# Nanobody mutations against a Geminicoccus response regulator

The target is a response regulator from Geminicoccus.

Target sequence: MRRVLLVEDETLVALLLEDMLDDLGFEVVEVASQLETALDLVERVAFDVAVLDVNLGGYIRSFPVADRLRLRGIPFIFATGHERSGLAIAYPGTPVVQKPFRRDELSEALQRALAKNRS

Starting nanobody, numbered sequentially along its chain: EVQLVESGGGLVQPGGSLTLSCAASGSSISRYVMAWYRQAPGKKRELVAGITRGGRAKYMDSVKGRFTISRDNAKNSVYLQMNSLRAEDTAVYYCAALRYDPDGAISEEEYWGQGTLVTVSS

The predicted pose of the binder on its target:
């Protein structure tokens, strides 16, 4: 029902997140493992919410994707091993689930992101 | 903790078929995303196929249409059916597991078997 863009560079982790999102009633419509692919998909694919890992390998971060989503008013969350406090300053009000996290934590973050963007 | 033992590797001619098996013990695989990886000599280990708890499969491009991953939770086993084998499929194949627990946390703990060798040669 709700469509998800997933940005995650680790293939097995992405498959696990797809499984978890499917359990929650979301459909992962695209998975991007690289920054440029993710930026292209944000422009070209219809989805309702994005799930972003912060680190995409090497020194590459997903923050340009987050900035593009925010500019376009598309809800998103971070699901990452990155420390939460820095994200709260740079992206106030954006839900963050820090790995390791549970299914219910992911669900709560997604609901908050979707509810906030209704205004 | 889950322990994984691969079997079914061997020598096969190009165009041939093999079925790899991954027997799990110590825990039910019903809680795990399962995958097959391979590593050829001098190459990085790469994902070949993955399968969710519900049975949704994903494949690397070079094996799509030739390989099929499946799971049998009752037998606590995962399989890789390999058809139309090519020389570039020669590698040590590893079974891997990543735990998914609806009531627990996503673990970054990966579990690996010791591998089974597949050689495709005329």
């Amino acid at each position: 029902m709700r469509r998800v863009l997933l940005v995650e560079d680790e293939t097995l982790v992405a498959l696990l997140l797809e499984d978890m999102l499917d359990d929650l009633g979301f459909e992962v419509v695209e998975v991007a493992s690289q920054l440029e692919t993710a930026l292209d998909l944000v422009e070209r694919v219809a989805f309702d919410v994005a799930v972003l890992d912060v680190n995409l390998g090497g020194y590459i971060r997903s923050f340009p994707v987050a900035d593009r989503l925010r500019l376009r008013g598309i809800p998103f969350i971070f699901a990452t091993g990155h420390e939460r406090s820095g994200l709260a300053i740079a992206y106030p009000g954006t839900p963050v689930v820090q790995k390791p996290f549970r299914r219910d934590e992911l669900s709560e973050a997604l609901q908050r992101a979707l509810a906030k963007n209704r205004s | 903790e889950v322990q994984l033992v691969e079997s079914g590797g061997g020598l096969v001619q190009p165009g041939g078929s093999l079925t790899l098996s991954c027997a799990a013990s110590g825990s039910s695989i019903s809680r795990y995303v399962m995958a097959w990886y391979r590593q050829a000599p001098g190459k990085k280990r790469e994902l070949v196929a993955g399968i969710t708890r519900g049975g949704r499969a994903k494949y690397m491009d070079s094996v799509k249409g030739r390989f099929t991953i499946s799971r049998d939770n009752a037998k606590n086993s995962v399989y890789l059916q390999m058809n139309s084998l090519r020389a570039e499929d020669t590698a040590v194949y590893y079974c891997a597991a990543l735990r998914y627990d609806p009531d627990g946390a996503i673990s970054e703990e990966e579990y690996w078997g010791q591998g089974t060798l597949v050689t495709v040669s005329s």

All structures and changes in binding described here are computed predictions, not measurements.

## Design 1: G50V and T52R

What happens when the binder's Gly50 and Thr52, both in CDR2, become valine and arginine?

Prediction: The design binds more weakly than the starting nanobody, which remains the incumbent. Gly50 grazes the target's Leu15, while Thr52 rests against Leu15 and Asp19. Larger side chains may crowd this helix, but the mutant has no reliable pose, and neither mutation can be blamed alone.

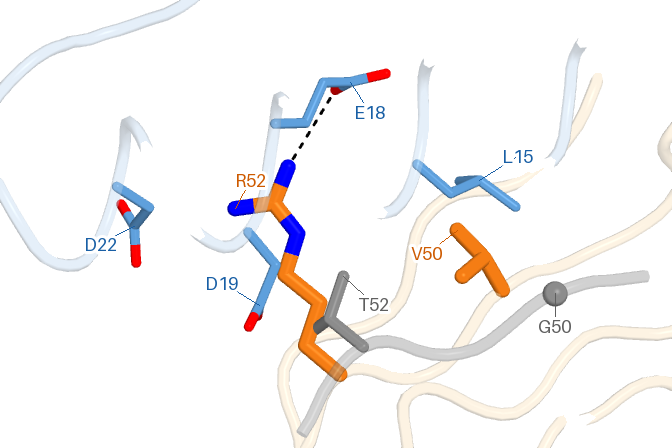
G50V and T52R, with old side chains in gray, new ones in orange, and target Leu15, Glu18, Asp19 and Asp22 in blue. Here and below, any dashes link polar atoms that lie close in one sampled model; a bond that most other predictions lack is treated as absent in the text.

## Design 2: Y100V

How does valine compare with tyrosine at CDR3 position 100?

Prediction: Binding is about the same, so the incumbent stays. Tyr100 lies against the target's Leu16 and Met20, whereas the shorter valine only skims Asp19. The binder's Ile106 also loses its packing with target Phe101. The contacts do not explain why these losses cost so little.

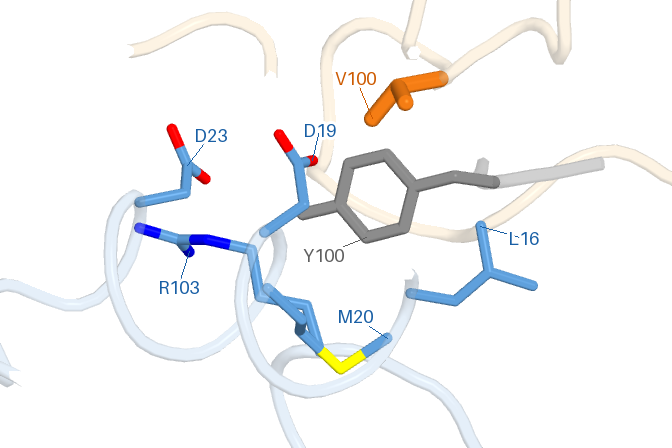
Y100V with target Leu16, Asp19, Met20 and Asp23.

## Design 3: R53I

What follows from replacing Arg53 in CDR2 with isoleucine?

Prediction: This design binds more tightly and becomes the incumbent. Arg53 forms salt bridges with the target's Asp19 and Asp23, plus a backbone hydrogen bond to Asp19, while Ile53 makes no lasting contact in this model. Elsewhere, binder Tyr37 gains hydrogen bonds to target Thr11 and the Leu12 backbone, and binder Arg56 pairs with Asp19. Removing the arginine may let the rest of the interface settle more favorably.

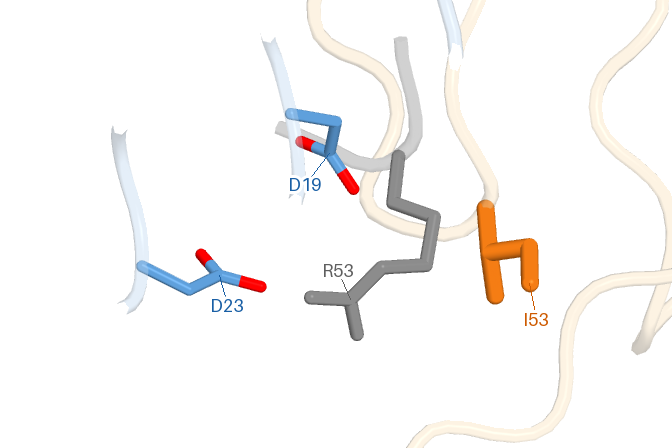
R53I with target Asp19 and Asp23.

## Design 4: P102D and D103G

What if Pro102 and Asp103 in CDR3 become aspartate and glycine?

Prediction: The pair binds more weakly and is not kept. The original residues only brush the target, Pro102 at Arg103 and Asp103 at Arg102, and the mutant cannot be placed with confidence. Losing a rigid proline while adding a flexible glycine could loosen the loop.

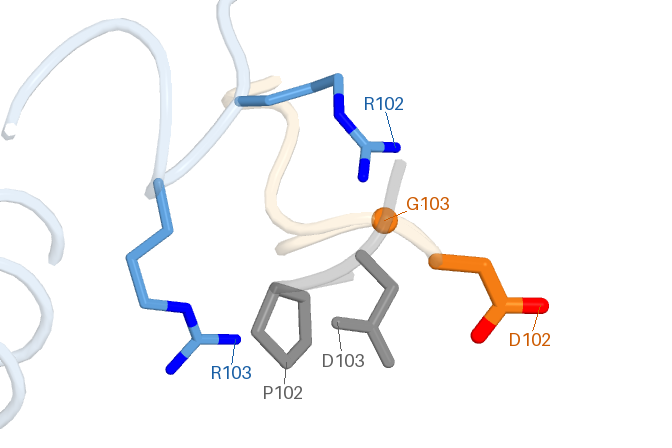
P102D and D103G with target Arg102 and Arg103.

## Design 5: K58H

How does histidine fare in place of Lys58 in CDR2?

Prediction: The nanobody binds more tightly, and K58H joins R53I in the incumbent. Both side chains lean on the target's Leu15, but lysine's salt bridge to Glu18 becomes a hydrogen bond from histidine. A compact polar ring may suit this boundary between hydrophobic and acidic surface.

New packing may also contribute, with binder Val33 reaching target Leu12 and binder Thr52 reaching Leu15 and Glu18. Against that, the binder loses Tyr37's bond to the Leu12 backbone and Arg56's bridge to Asp19.

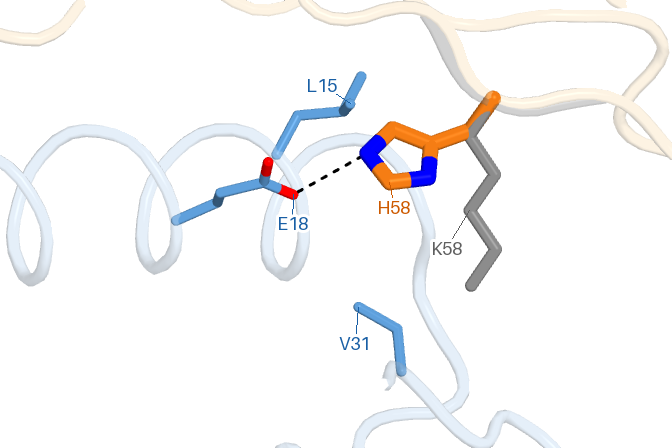
K58H with target Leu15, Glu18 and Val31, the old binder overlaid on the new pose.

## Design 6: I106L and S107F

What is the effect of leucine and phenylalanine at CDR3 positions 106 and 107?

Prediction: The design binds much more weakly, leaving the incumbent in place. Ile106 nestles among the target's Leu16, Met20, Pro100 and Phe101, and shares a backbone-to-backbone hydrogen bond with Phe101. Leu106 touches Leu16, Leu17, Lys99 and Phe101 without that bond.

Where Ser107 grazes target Leu16, Phe107 lies on Pro100, and the binder's Val33 and Thr52 lose some packing. The loop may be pushed out of register, though this pair alone cannot show which mutation is responsible.

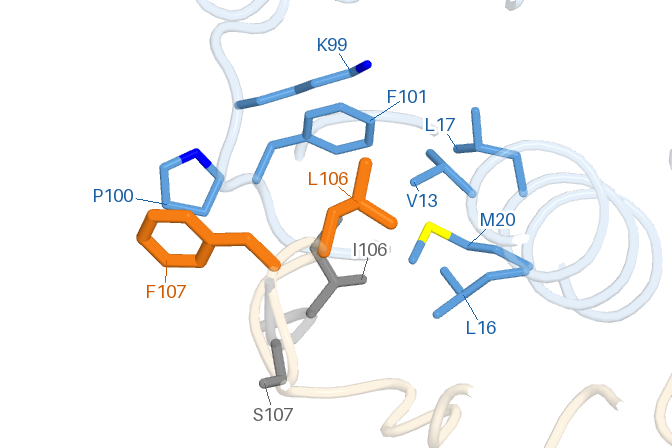
I106L and S107F with target Leu16, Leu17, Met20, Lys99, Pro100 and Phe101.

## Design 7: T52R and Y100W

What comes of combining arginine at CDR2 position 52 with tryptophan at CDR3 position 100?

Prediction: The combination binds far more weakly and is dropped. Arg52 forms salt bridges with the target's Glu18, Asp19 and Asp22 but gives up threonine's contact with Leu15. Trp100 covers the same residues as tyrosine but lacks its hydrogen bond to target Asp23.

Despite gains elsewhere, binder Ile53 loses its packing against Asp19, Gly54 its backbone bond to Asp19, and Arg56 its bridge to Glu18. The long arginine may displace its own neighbors from the acidic patch, although the tryptophan could also contribute.

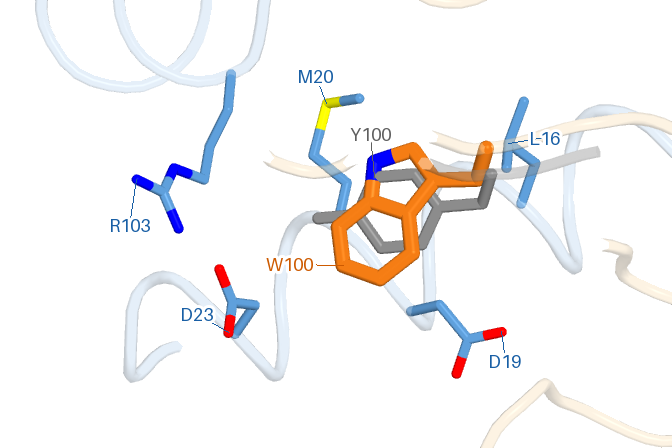
Y100W with target Leu16, Asp19, Met20 and Asp23.

## Design 8: A97R and L98I

How does the binder respond when Ala97 and Leu98 in CDR3 become arginine and isoleucine?

Prediction: It binds much more weakly, and the incumbent stands. Ala97 has only a glancing contact with the target's Leu12, while Leu98 sits on Leu12, Val13 and Leu16. A bulky charge or a differently branched side chain could spoil this hydrophobic fit, but there is no dependable pose to check.

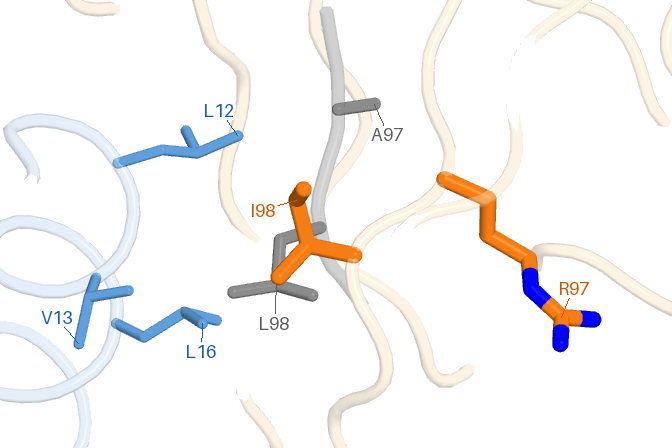
A97R and L98I with target Leu12, Val13 and Leu16.

## Design 9: I53R

What happens if CDR2 position 53 returns to arginine, now alongside His58?

Prediction: The reversion binds more weakly, so Ile53 stays. In the incumbent, Ile53 touches the target's Asp19 and hydrogen-bonds to it through the backbone. Arginine keeps both contacts and adds salt bridges to Asp19 and Asp23.

However, the pose shifts: binder Val33 leaves target Leu12, Thr52 leaves Leu15, and Gly54 loses its bond to Asp19. Together with Design 3, this suggests that these salt bridges come at the expense of the surrounding fit.

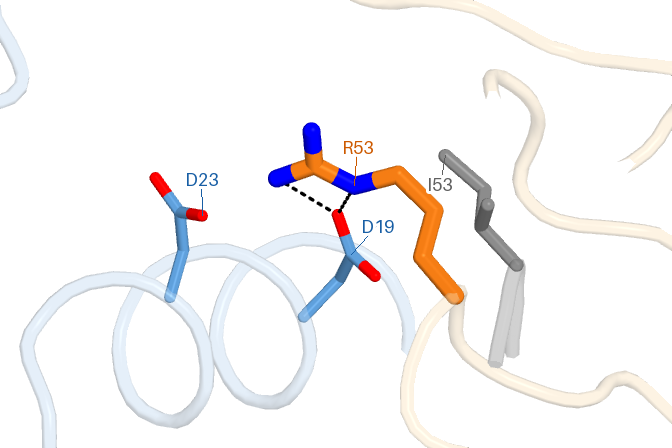
I53R with target Asp19 and Asp23.

## Design 10: I51F

What does phenylalanine do in place of Ile51 in CDR2?

Prediction: The mutant binds far more weakly and is set aside. Ile51 scarcely reaches the target's Leu15, so lost contact is an unlikely explanation. No trustworthy pose emerges for Phe51. The isoleucine may support CDR2 from within, where an aromatic ring would fit poorly.

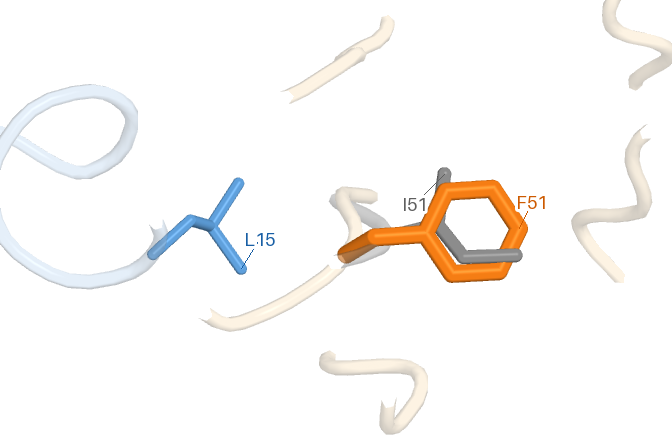
I51F with target Leu15, the variant overlaid on the earlier design's pose.

## Design 11: G50A and I51N

What if CDR2 carries alanine at position 50 and asparagine at position 51?

Prediction: This design binds more weakly, and neither mutation is kept. Both original residues graze the target's Leu15. Ala50 skims Leu12 and Leu15, while Asn51 has no persistent contact.

The pose shifts, giving binder Thr52 and Arg56 hydrogen bonds to target Asp19 but pulling Val33 and Thr52 off Leu15. The new polar contacts seem a poor exchange for covering that leucine.

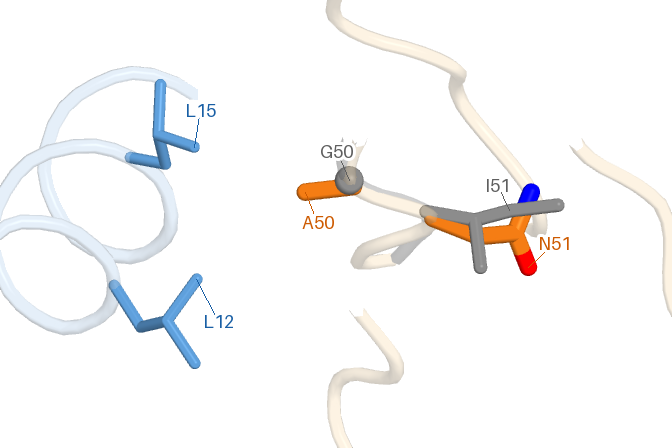
G50A and I51N with target Leu12 and Leu15, the old binder overlaid on the new pose.

## Design 12: P102Y

How does tyrosine compare with Pro102 in CDR3?

Prediction: With tyrosine the nanobody binds more weakly, so proline stays. The incumbent's Pro102 backbone hydrogen-bonds to the target's Arg103, whereas Tyr102 finds no stable partner. Binder Tyr100 gains hydrogen bonds to the target backbone but leaves Asp19, and packing on target Leu12 and Leu15 thins. As in Design 4, proline may be holding the loop in a useful shape.

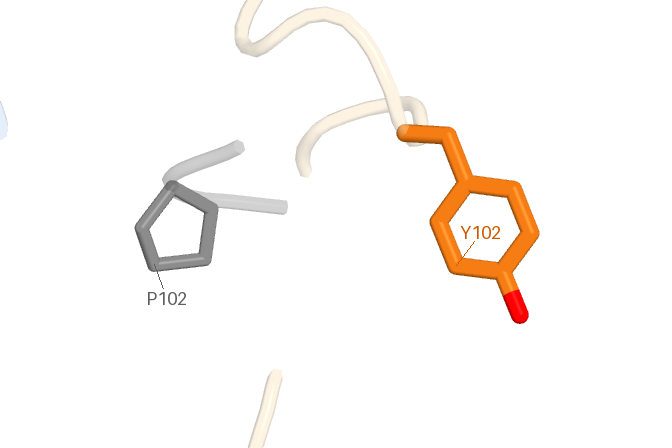
P102Y, with the old binder overlaid on the new pose and no target residue near enough to draw.

## Design 13: A96R and E108L

What results from changing Ala96 to arginine and Glu108 to leucine in CDR3?

Prediction: The pair binds much more weakly and is discarded. Arg96 presses on the target's Leu12, which alanine only grazes. Leu108 skims Leu16, where glutamate skims Lys99 and Pro100.

Binder Ile106 loses its packing with target Met20 and its backbone bond to Phe101, and binder Gly54 loses its bond to Asp19. Added bulk at the base of CDR3 may distort the interface, but the two mutations are not separated.

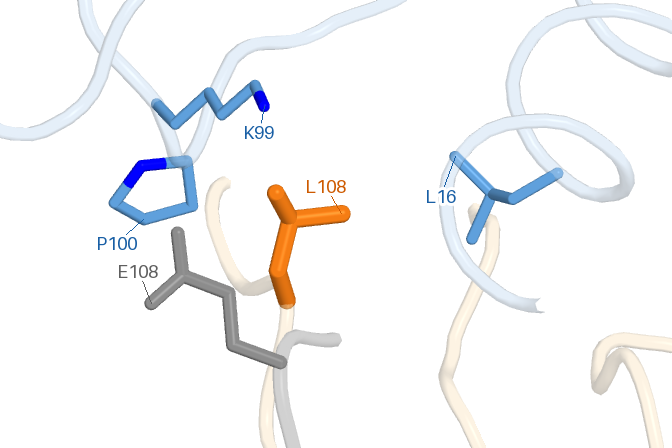
E108L with target Leu16, Lys99 and Pro100.

## Design 14: G104D and E108N

What do aspartate at position 104 and asparagine at position 108 do in CDR3?

Prediction: Binding is essentially unchanged, and the incumbent remains. Like glycine, Asp104 merely brushes the target's Arg102, forming no salt bridge. Asn108 loses glutamate's faint contacts, while binder Ala105 gains packing with target Pro100. These small polar side chains seem too loosely engaged to matter.

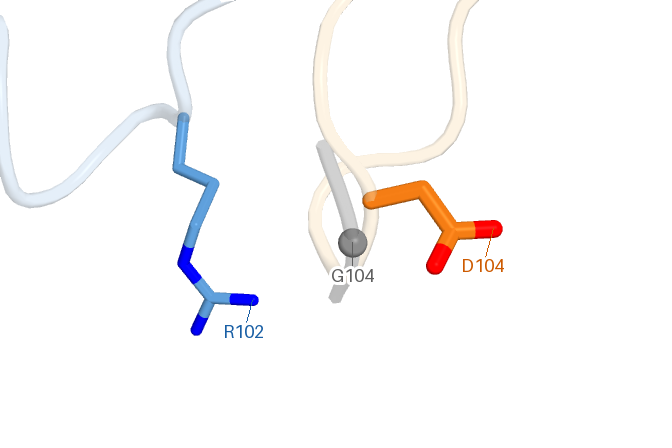
G104D with target Arg102.

## Design 15: I106L

How does leucine at CDR3 position 106 behave on its own?

Prediction: The design binds about as tightly as the incumbent, which keeps Ile106. Leucine gives up the target's Pro100 but retains Leu16, Met20 and Phe101, including the backbone hydrogen bond. Either aliphatic side chain appears to fit, so the large loss in Design 6 probably stems from S107F or from the combination.

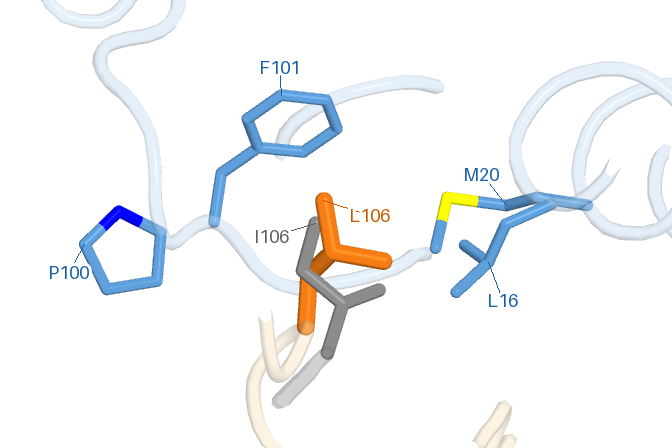
I106L with target Leu16, Met20, Pro100 and Phe101.

## Design 16: D103E and E110R

What happens when Asp103 becomes glutamate and Glu110 becomes arginine in CDR3?

Prediction: Binding stays about level, and neither mutation is carried forward. Glu103 makes a backbone hydrogen bond to the target's Arg102, which aspartate only brushes. Arg110 keeps glutamate's contact with target Leu12 and replaces a like-charge encounter with Glu10 by a salt bridge. The contacts look more favorable, but exposure to water may blunt their value.

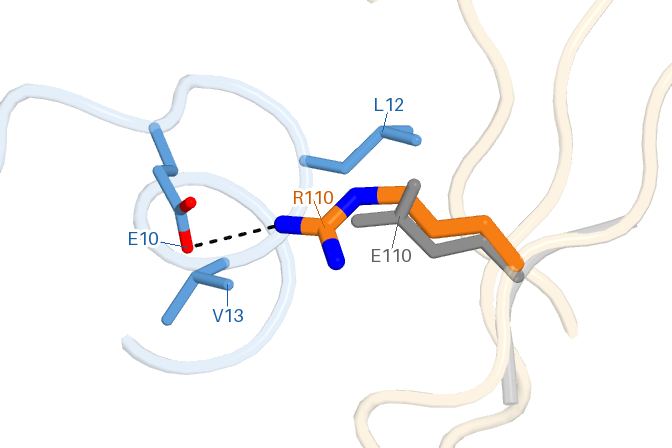
E110R with target Glu10, Leu12 and Val13.

## Design 17: M34V and E108Y

What is the effect of valine at CDR1 position 34 together with tyrosine at CDR3 position 108?

Prediction: The design binds more tightly, and both mutations enter the incumbent. Val34, like methionine, hardly touches the target's Leu12 and Leu15. Tyr108 lies against target Val13, Lys99 and Pro100, a surface that glutamate only skims, although binder Ile106 loses contact with Pro100.

An aromatic ring suits valine, proline and the hydrocarbon stem of lysine. That is a plausible source of the gain, but no design separates it from M34V.

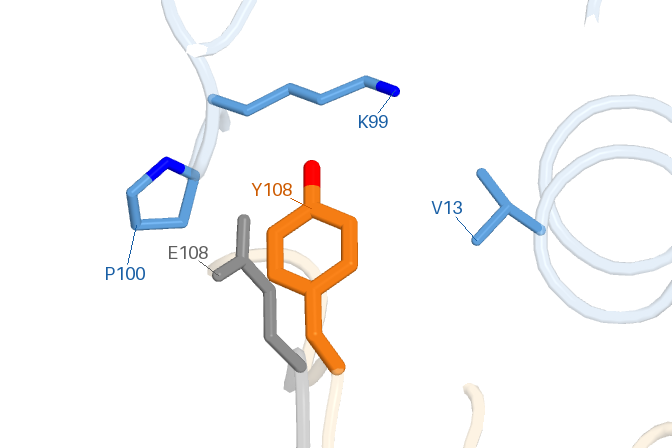
E108Y with target Val13, Lys99 and Pro100.

## Design 18: A105L

How does leucine fare in place of Ala105 in CDR3?

Prediction: Binding is much the same, so alanine stays. Ala105 rests on the target's Pro100, and leucine extends that contact to Phe101 and Arg102. Binder Asp103 also gains a salt bridge with target Arg103. The contacts leave it unclear why these additions bring no benefit.

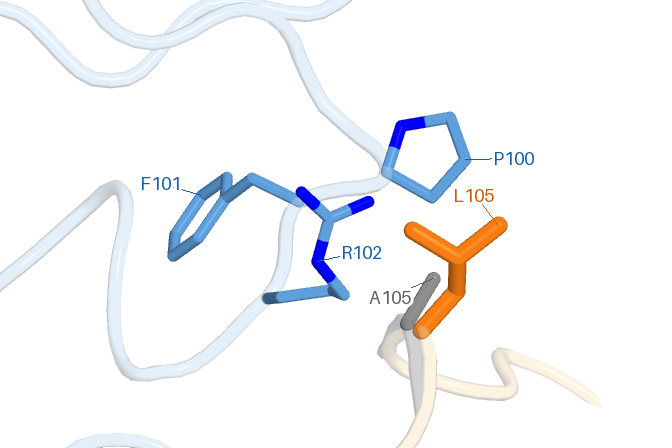
A105L with target Pro100, Phe101 and Arg102.

## The final design: M34V, R53I, K58H and E108Y

Design 17 is the best overall. It is predicted to bind far more tightly than the starting nanobody, and its interface is modelled with confidence.

Final sequence: EVQLVESGGGLVQPGGSLTLSCAASGSSISRYVVAWYRQAPGKKRELVAGITIGGRAHYMDSVKGRFTISRDNAKNSVYLQMNSLRAEDTAVYYCAALRYDPDGAISYEEYWGQGTLVTVSS

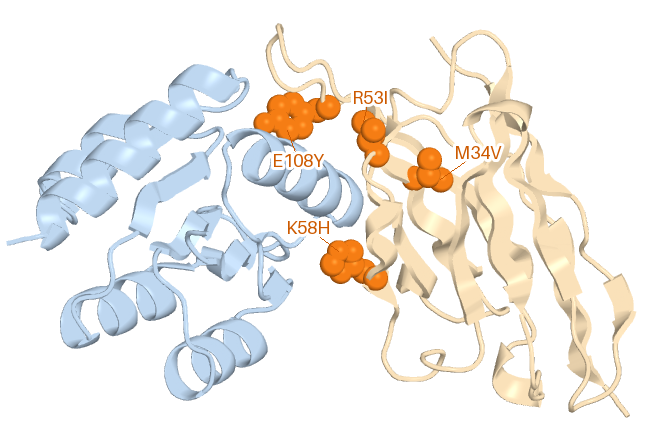
The final complex, with the target in pale blue, the binder in pale orange and side chains that differ from the start as orange spheres.

## What this target wants from a binder

The predictions favor hydrophobic cover for the target's Leu12, Val13, Leu15, Leu16 and Met20, supplied largely by binder Val33, Leu98, Tyr100 and Ile106. Position 106 takes isoleucine or leucine with its backbone bonded to target Phe101, and position 100 tolerates valine in the starting nanobody. Tyrosine at 108, tested with Val34, extends the covered surface to target Lys99 and Pro100.

Along the target's acidic Glu18, Asp19, Asp22 and Asp23, the predictions favor close fit over added charge. The binder does best with compact Thr52, uncharged Ile53, a backbone bond from Gly54 and hydrogen-bonding His58, while Arg56 supplies the salt bridges.

They disfavor arginine at binder position 53 and the tested replacements of Ile51 and Pro102. Pairs that add bulk at 50, 52, 96, 97 or 107 are also predicted to bind more weakly, though individual blame is uncertain. Extra contacts around 103, 105 and 110 bring no clear predicted gain, and a new contact is best judged together with whatever it displaces.